Mutating a nanobody against a helix-turn-helix protein

The surface this nanobody covers is mostly helical, with a patch of aliphatic and aromatic side chains bordered by charged ones. It belongs to a helix-turn-helix conjugative transposon-like domain-containing protein from Paenibacillaceae. All structures and binding effects described here are computed, and none is measured in a laboratory.

Target sequence: MEEKEPRKNEDAYNLEQLSIKAREGDKRSMELILQFFEEDIKNLARYIRTSKEDAEQTLKLKLIEYIINEK

Starting nanobody: QVQLQESGGGLVQAGGSLTLSCAVSGLTFSFYNMGWFRQAPGKEREFVAAISVSDGSTYYTDSVKGRFTISRDNAKNTVFLQMNSLKPEDTAVYYCAAIRVFGDLLITVPGAYRYWGQGTQVTVSS

This is the structural model for those sequences.
């Protein structure tokens, strides 16, 4: 059984509002979203069959693409 | 507190249909892809179906293609699995699960899913 991680409060991050601002070009909002997901990106990188650095970058880019293209 | 609650399981004759539902709370639904997994006795949990929050793309394991349909209702924070033409081999506990959106990466990988429901039993008799 994996160690239970402290779960971030989704409401405290206000992801919907940050996403709106990030789509409008606000770099700080994008940075906060990436920071919120940083632990998940590091943990999930192991499932991608490239170097850890390349896997983390791939996950970051996919998240950014989603946020930019969110309707 | 994140909760995923499955419902709609039960006993059904082969060839029959069931609709599974999954009510999701405590998370920002627009940041998650959703999936259904199943586990038969003595077997490992296997991917069944997933739906992308990004563009609504759907993914299915080969044995259910053409018979099962996954959908999501973002207004109700609910995910559905319509199961038609059920076979005894579909007998399993079905789990709803949520994975954070990184495009559709890892959408079929059970270990990548962060939140899981308690499961609902589906039994298909001959």

Residues are numbered sequentially along each chain, without an antibody numbering scheme. Every mutation is in the nanobody, and each mutant is made from and compared with the current lead, initially the starting design.

1. Q: What happens with F31R/F102Y, in CDR1 and CDR3 respectively? A: Predicted binding is much weaker. In the lead, F31 lies against target L15, S19 and F37, while F102 nestles among target F37, I41, L44, L59 and L63. The mutant cannot be placed reliably, perhaps because these greasy surroundings offer little to a charge or a hydroxyl.

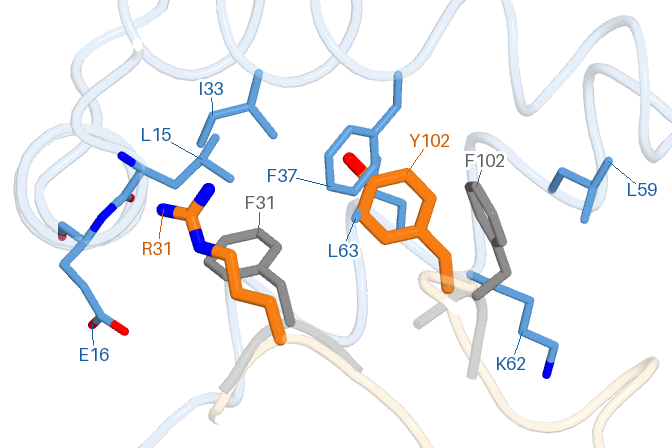
F31R/F102Y is overlaid on the lead's pose, with old side chains gray, new ones orange and target residues, including L15, F37 and L63, blue. These views use one predicted model apiece and draw its polar contacts as dashes; the description keeps to bonds found in a majority of the models.

2. Q: What if CDR3 exchanges a ring and a leucine, in F102L/L105F? A: Predicted affinity is lower. L102 keeps target I41 and L63 and adds K62, but loses F37, L44 and L59. Residue 105 leaves target K62 for L44, Y47 and I48, and the nanobody shifts. Even with a new salt bridge from D104 to target K62, the relocated ring apparently cannot replace the original.

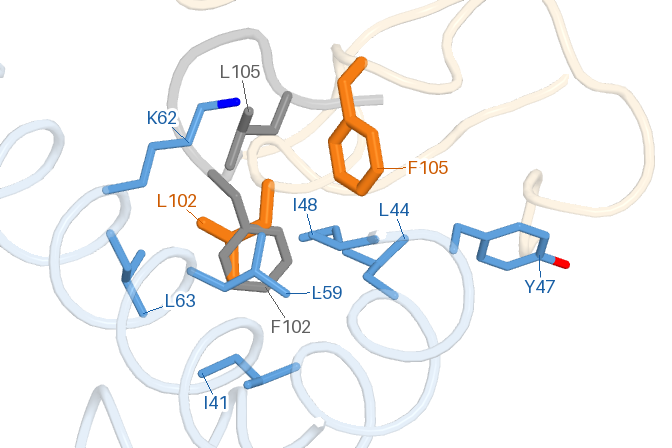
F102L/L105F is shown with target I41, L44, Y47, I48 and L63.

3. Q: How does L105P/T108S fare in the same loop? A: It is predicted to be tolerated, with little change, and the lead stays. Proline rests against target K62 as leucine does, and neither residue at 108 has a lasting partner. Leucine therefore seems dispensable at 105.

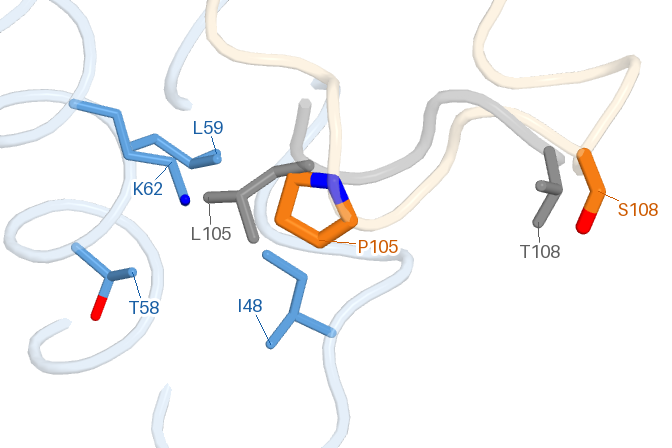
L105P/T108S appears with target I48, T58, L59 and K62.

4. Q: What about F31E/V101M? A: The pair is predicted to be severely damaging. No dependable pose shows what replaces F31 against target L15 and F37, or V101 against target Y66. Burying a carboxylate is a plausible cost, though methionine may contribute.

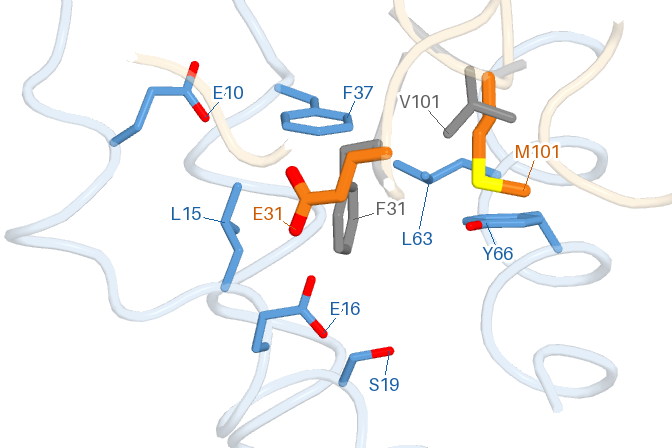
F31E/V101M is laid onto the lead's pose beside target L15, F37 and Y66.

5. Q: What follows from I99R/F102L in CDR3? A: Predicted affinity is far lower. I99 has no stable partner, and arginine only grazes target L44. L102 retains the ring's neighbors and adds target D40, but G111 loses its backbone hydrogen bond to target Y47. The loop may sit less well, through either mutation.

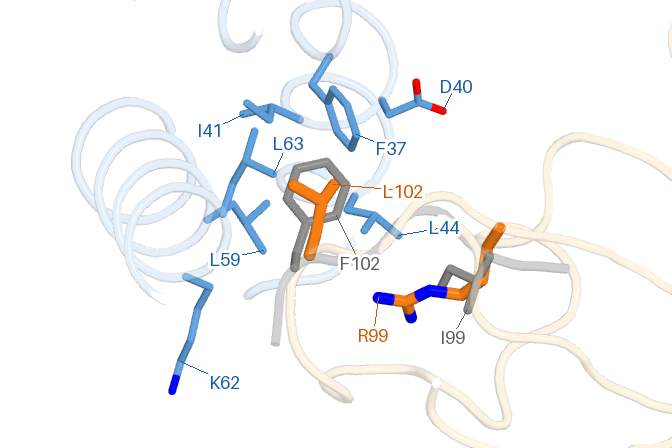
I99R/F102L is drawn with target F37, D40, L44 and L63.

6. Q: And V53I/F102L, which brings in CDR2? A: Predicted binding is much weaker. Isoleucine preserves the contact with target Y66, but L102 loses target F37 and I41, and R100 comes near the positive charge of target R7. Poorer filling of the patch and repulsion could both matter.

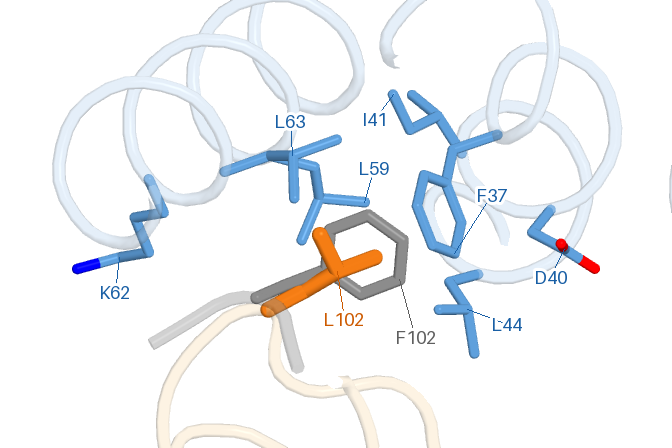
F102L is shown among target F37, I41, L44, L59 and L63.

7. Q: What do the phenylalanines of R100F/V109F do in CDR3? A: They are predicted to be highly damaging, and the mutant's placement is uncertain. In the lead, R100 forms salt bridges with target E10 and D40, while V109 touches target Y47. Phenylalanine cannot pair with those acids, a likely cost that extra bulk at 109 may compound.

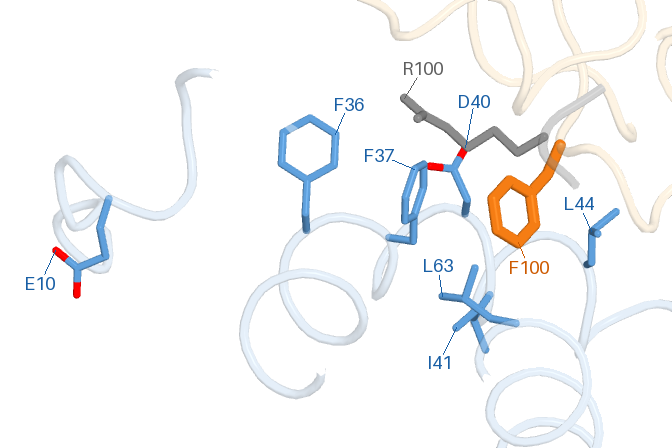
R100F appears with target E10, F37 and D40.

8. Q: What if one side chain shrinks and another grows, in F31L/F102W? A: Predicted affinity is much lower. The nanobody moves, and residue 31 leaves target L15, S19 and F37 for Y66. W102 hydrogen-bonds to target D40 but gives up I41, L44 and L59. Both replacements are hydrophobic, suggesting that shape matters too.

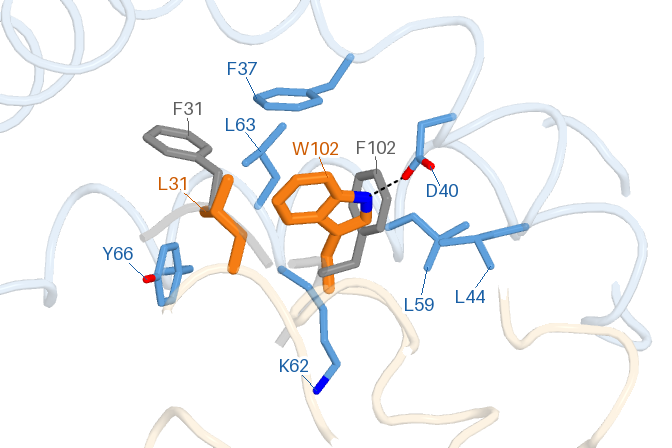
F31L/F102W is pictured with target F37, D40, L63 and Y66.

9. Q: How does Y32F/V101P compare? A: Its predicted binding is far weaker. Removing the hydroxyl at CDR1 position 32 removes a hydrogen bond to target E10. P101 still meets target Y66, but neighboring F102 loses target F37, so proline may also distort CDR3.

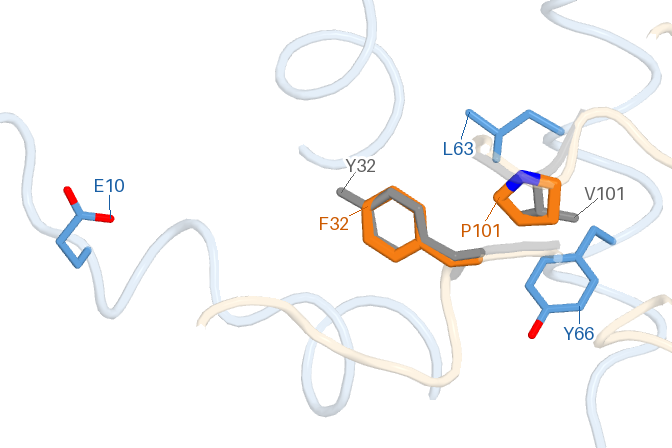
Y32F/V101P is shown with target E10, L63 and Y66.

10. Q: What about V101P/Y115N? A: This mutant is predicted to be very damaging and has no trustworthy pose. In the lead, V101 rests on target Y66, whereas Y115 only brushes target E10. Proline's restricted backbone is again a suspect, but it is never tested alone.

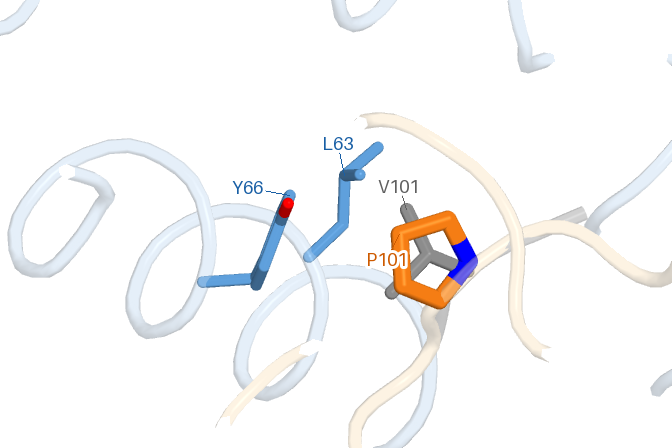
V101P appears beside target L63 and Y66.

11. Q: What if the positive charge moves along CDR3, in R100Q/L105R? A: Predicted affinity is far lower. Q100 still lies against target F37 and D40, but the salt bridges are gone. Residue 105 leaves target K62 and scarcely reaches I48 as the nanobody shifts. The charge seems useful where it can meet the target's acids.

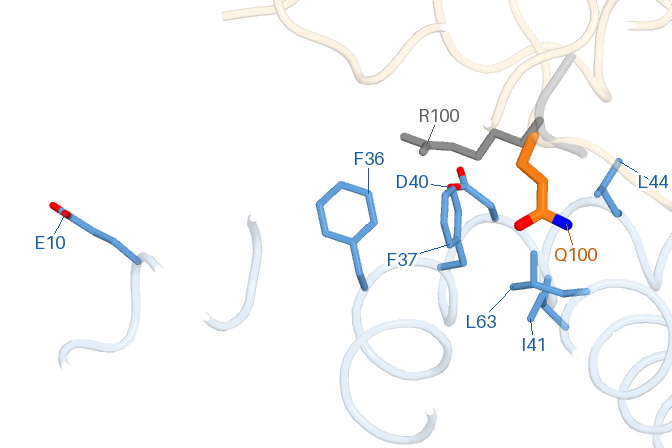
R100Q is drawn with target E10, F37 and D40.

12. Q: What does T28F/F102L bring? A: Much weaker predicted binding. In CDR1, F28 adds target A12 and L15 to threonine's contact with E16. However, L102 trades target F37 for K62, F31 loses target S19, and V109 loses target Y47. The local gain apparently cannot offset losses across the interface.

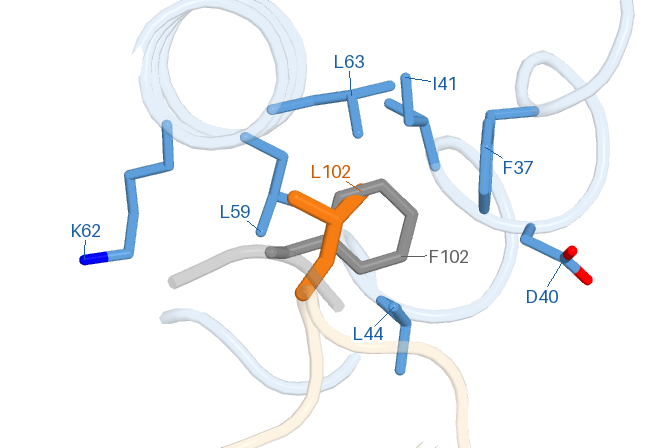
F102L is pictured with target F37, I41, L59 and K62.

13. Q: How about V101D/F102Y? A: The pair is predicted to be severely damaging, with no reliable bound arrangement. Aspartate puts a charge where valine meets target Y66, and tyrosine brings a hydroxyl to the ring that fills the hydrophobic patch. Stripping water from either group could be costly.

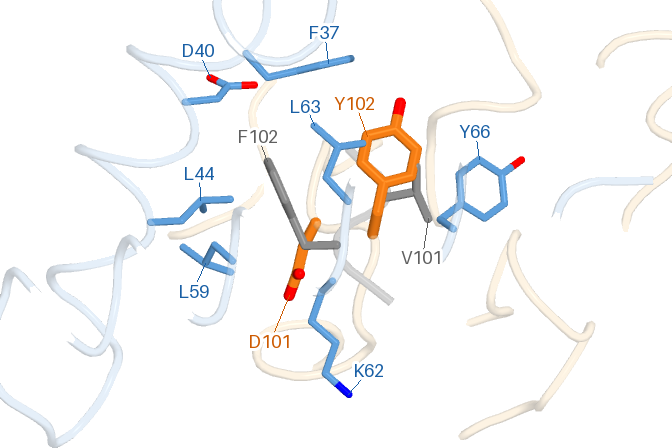
V101D/F102Y is shown with target F37, L44, L63 and Y66.

14. Q: What happens with L105I/R114L in CDR3? A: Predicted binding is stronger, and this becomes the current lead. I105 keeps target K62 and adds I48, while L114 gives up arginine's salt bridge and merely skims target D40. R100 now reaches target L44, and F102 adds target D40 and K62. Closer packing may outweigh the lost bridge, though neither mutation can be credited alone.

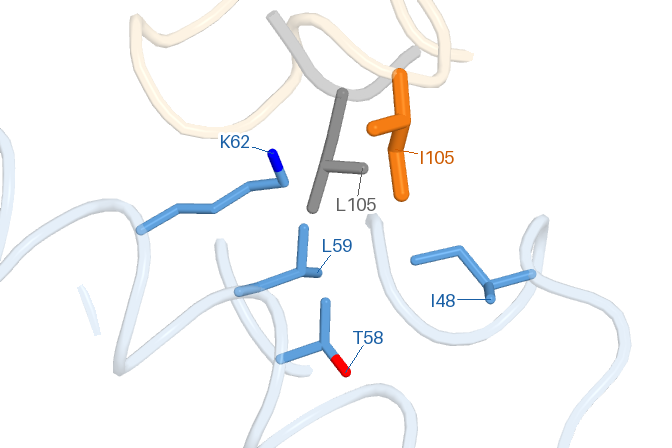
L105I appears with target I48, T58, L59 and K62.

15. Q: On this background, what does F102I/V109I do? A: Predicted affinity is lower. I109 stays on target Y47, but I102 loses target F37, D40 and K62 while holding I41, L44, L59 and L63. A branched aliphatic side chain probably spans the patch less well than a flat ring.

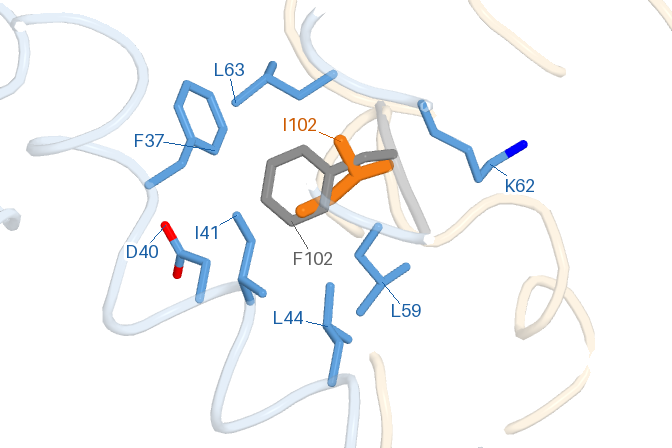
F102I is drawn among target F37, D40, I41, L44 and L63.

16. Q: What if one glycine is removed and another introduced, in G26I/F102G? A: Predicted binding is far weaker, and no pose is convincing. G26 in CDR1 only brushes target E10 and D11, whereas F102 sits at the center of the site. Deleting its ring is the likelier cause, although both mutations alter backbone freedom.

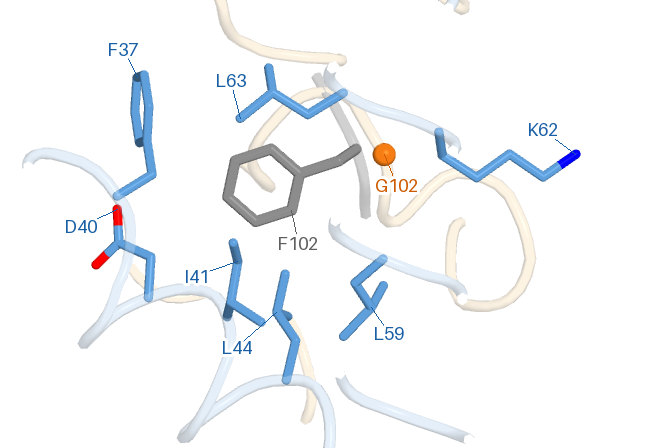
F102G is shown with target F37, I41, L44, L59 and L63.

17. Q: How does L27N/L114H fare? A: It is predicted to be highly damaging. Only faint contacts vanish at the mutated sites: L27 with target E10 and D11, and L114 with target D40. But T28 loses its backbone hydrogen bond to target E10 and its packing against L15 and E16. L27 may help hold CDR1 in shape, though histidine could share the blame.

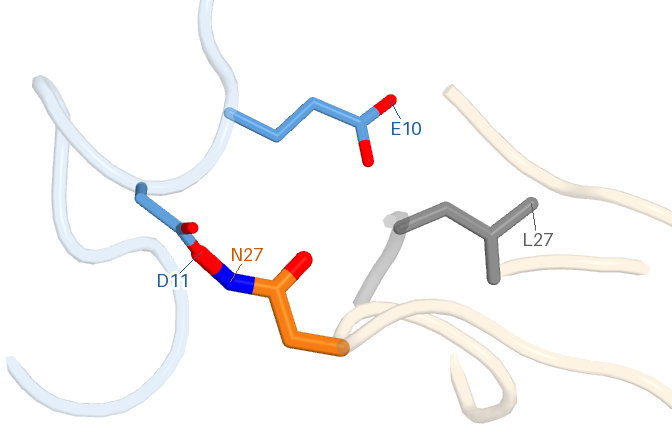
L27N appears with target E10 and D11.

18. Q: What do the alanines of G103A/L114A do? A: They are predicted to be advantageous, and the mutant becomes the current lead. A103 settles against target L44, which glycine hardly reaches, while A114 has no lasting partner. R100 and F102 lose packing against target D40, and I105 leaves target K62. The methyl at 103 may fill a gap or steady the loop, but trimming 114 could also help.

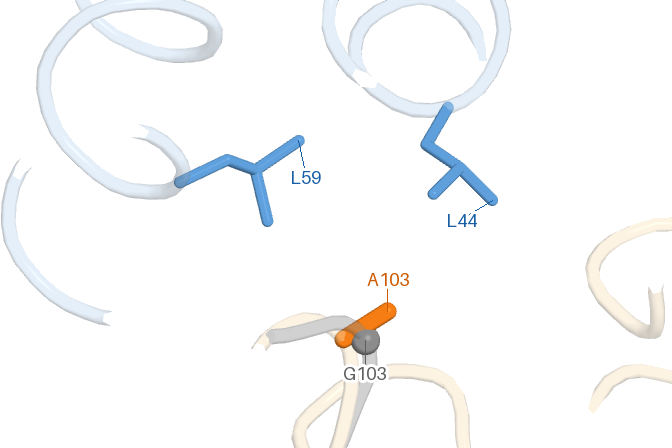
G103A is pictured with target L44 and L59.

19. Q: What follows from G26N/A112V? A: Predicted affinity is lower, so the lead stays. N26 loses glycine's faint touch on target E10, while V112 presses on target L44 and Y47, which alanine only grazes. Meanwhile L106 loses target L44, and target Y47 loses both its contact with binder V109 and its hydrogen bond to binder G111. Valine may be crowding out its neighbors.

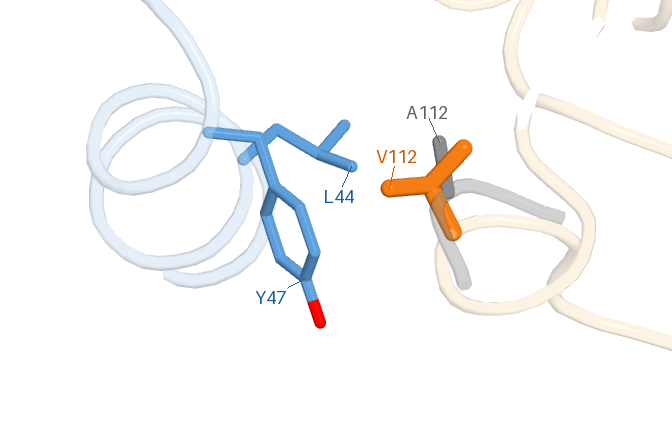
A112V is shown beside target L44 and Y47.

The best design is mutant 18, which carries G103A/L105I/R114A relative to the start and has much stronger predicted binding than the starting nanobody.

Final nanobody: QVQLQESGGGLVQAGGSLTLSCAVSGLTFSFYNMGWFRQAPGKEREFVAAISVSDGSTYYTDSVKGRFTISRDNAKNTVFLQMNSLKPEDTAVYYCAAIRVFADILITVPGAYAYWGQGTQVTVSS

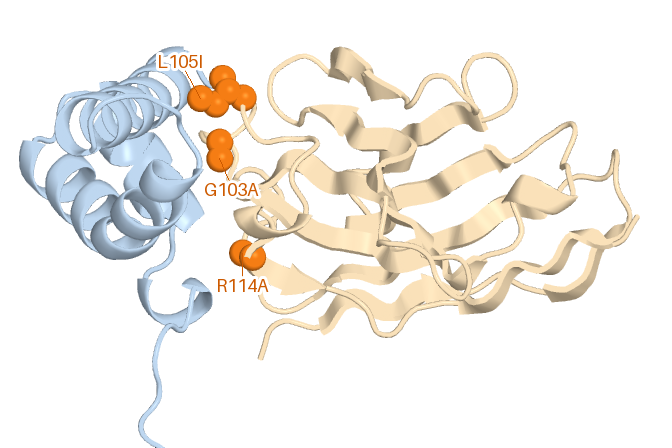
The whole final complex shows the target in pale blue and the nanobody in pale orange, with side chains that differ from the start as orange spheres.

What, then, does this target want? The predictions favor phenylalanine at binder position 102, among target F37, I41, L44, L59 and L63, and another at 31, against target L15, F37, L63 and I67. They favor arginine at 100, pairing with target E10 and D40, and tyrosine at 32, hydrogen-bonding to target E10. Around target Y66, the modelled interface uses the compact side chains of binder V53, S54 and V101 and the backbone of S30.

Along CDR3, the favored combination has alanine at 103 against target L44, aspartate at 104 paired with target K62, and isoleucine at 105 against target I48. Binder L106, V109 and the G111 backbone hold target Y47, while position 114 can be small and uncharged.

Because the mutations come in pairs, the cautions are inferences. The predictions discourage resizing F102, placing charge at 31 or 101, removing it at 100, and putting proline at 101. They also suggest care at 27 and 112, where a residue with little contact of its own may decide how its neighbors meet the target.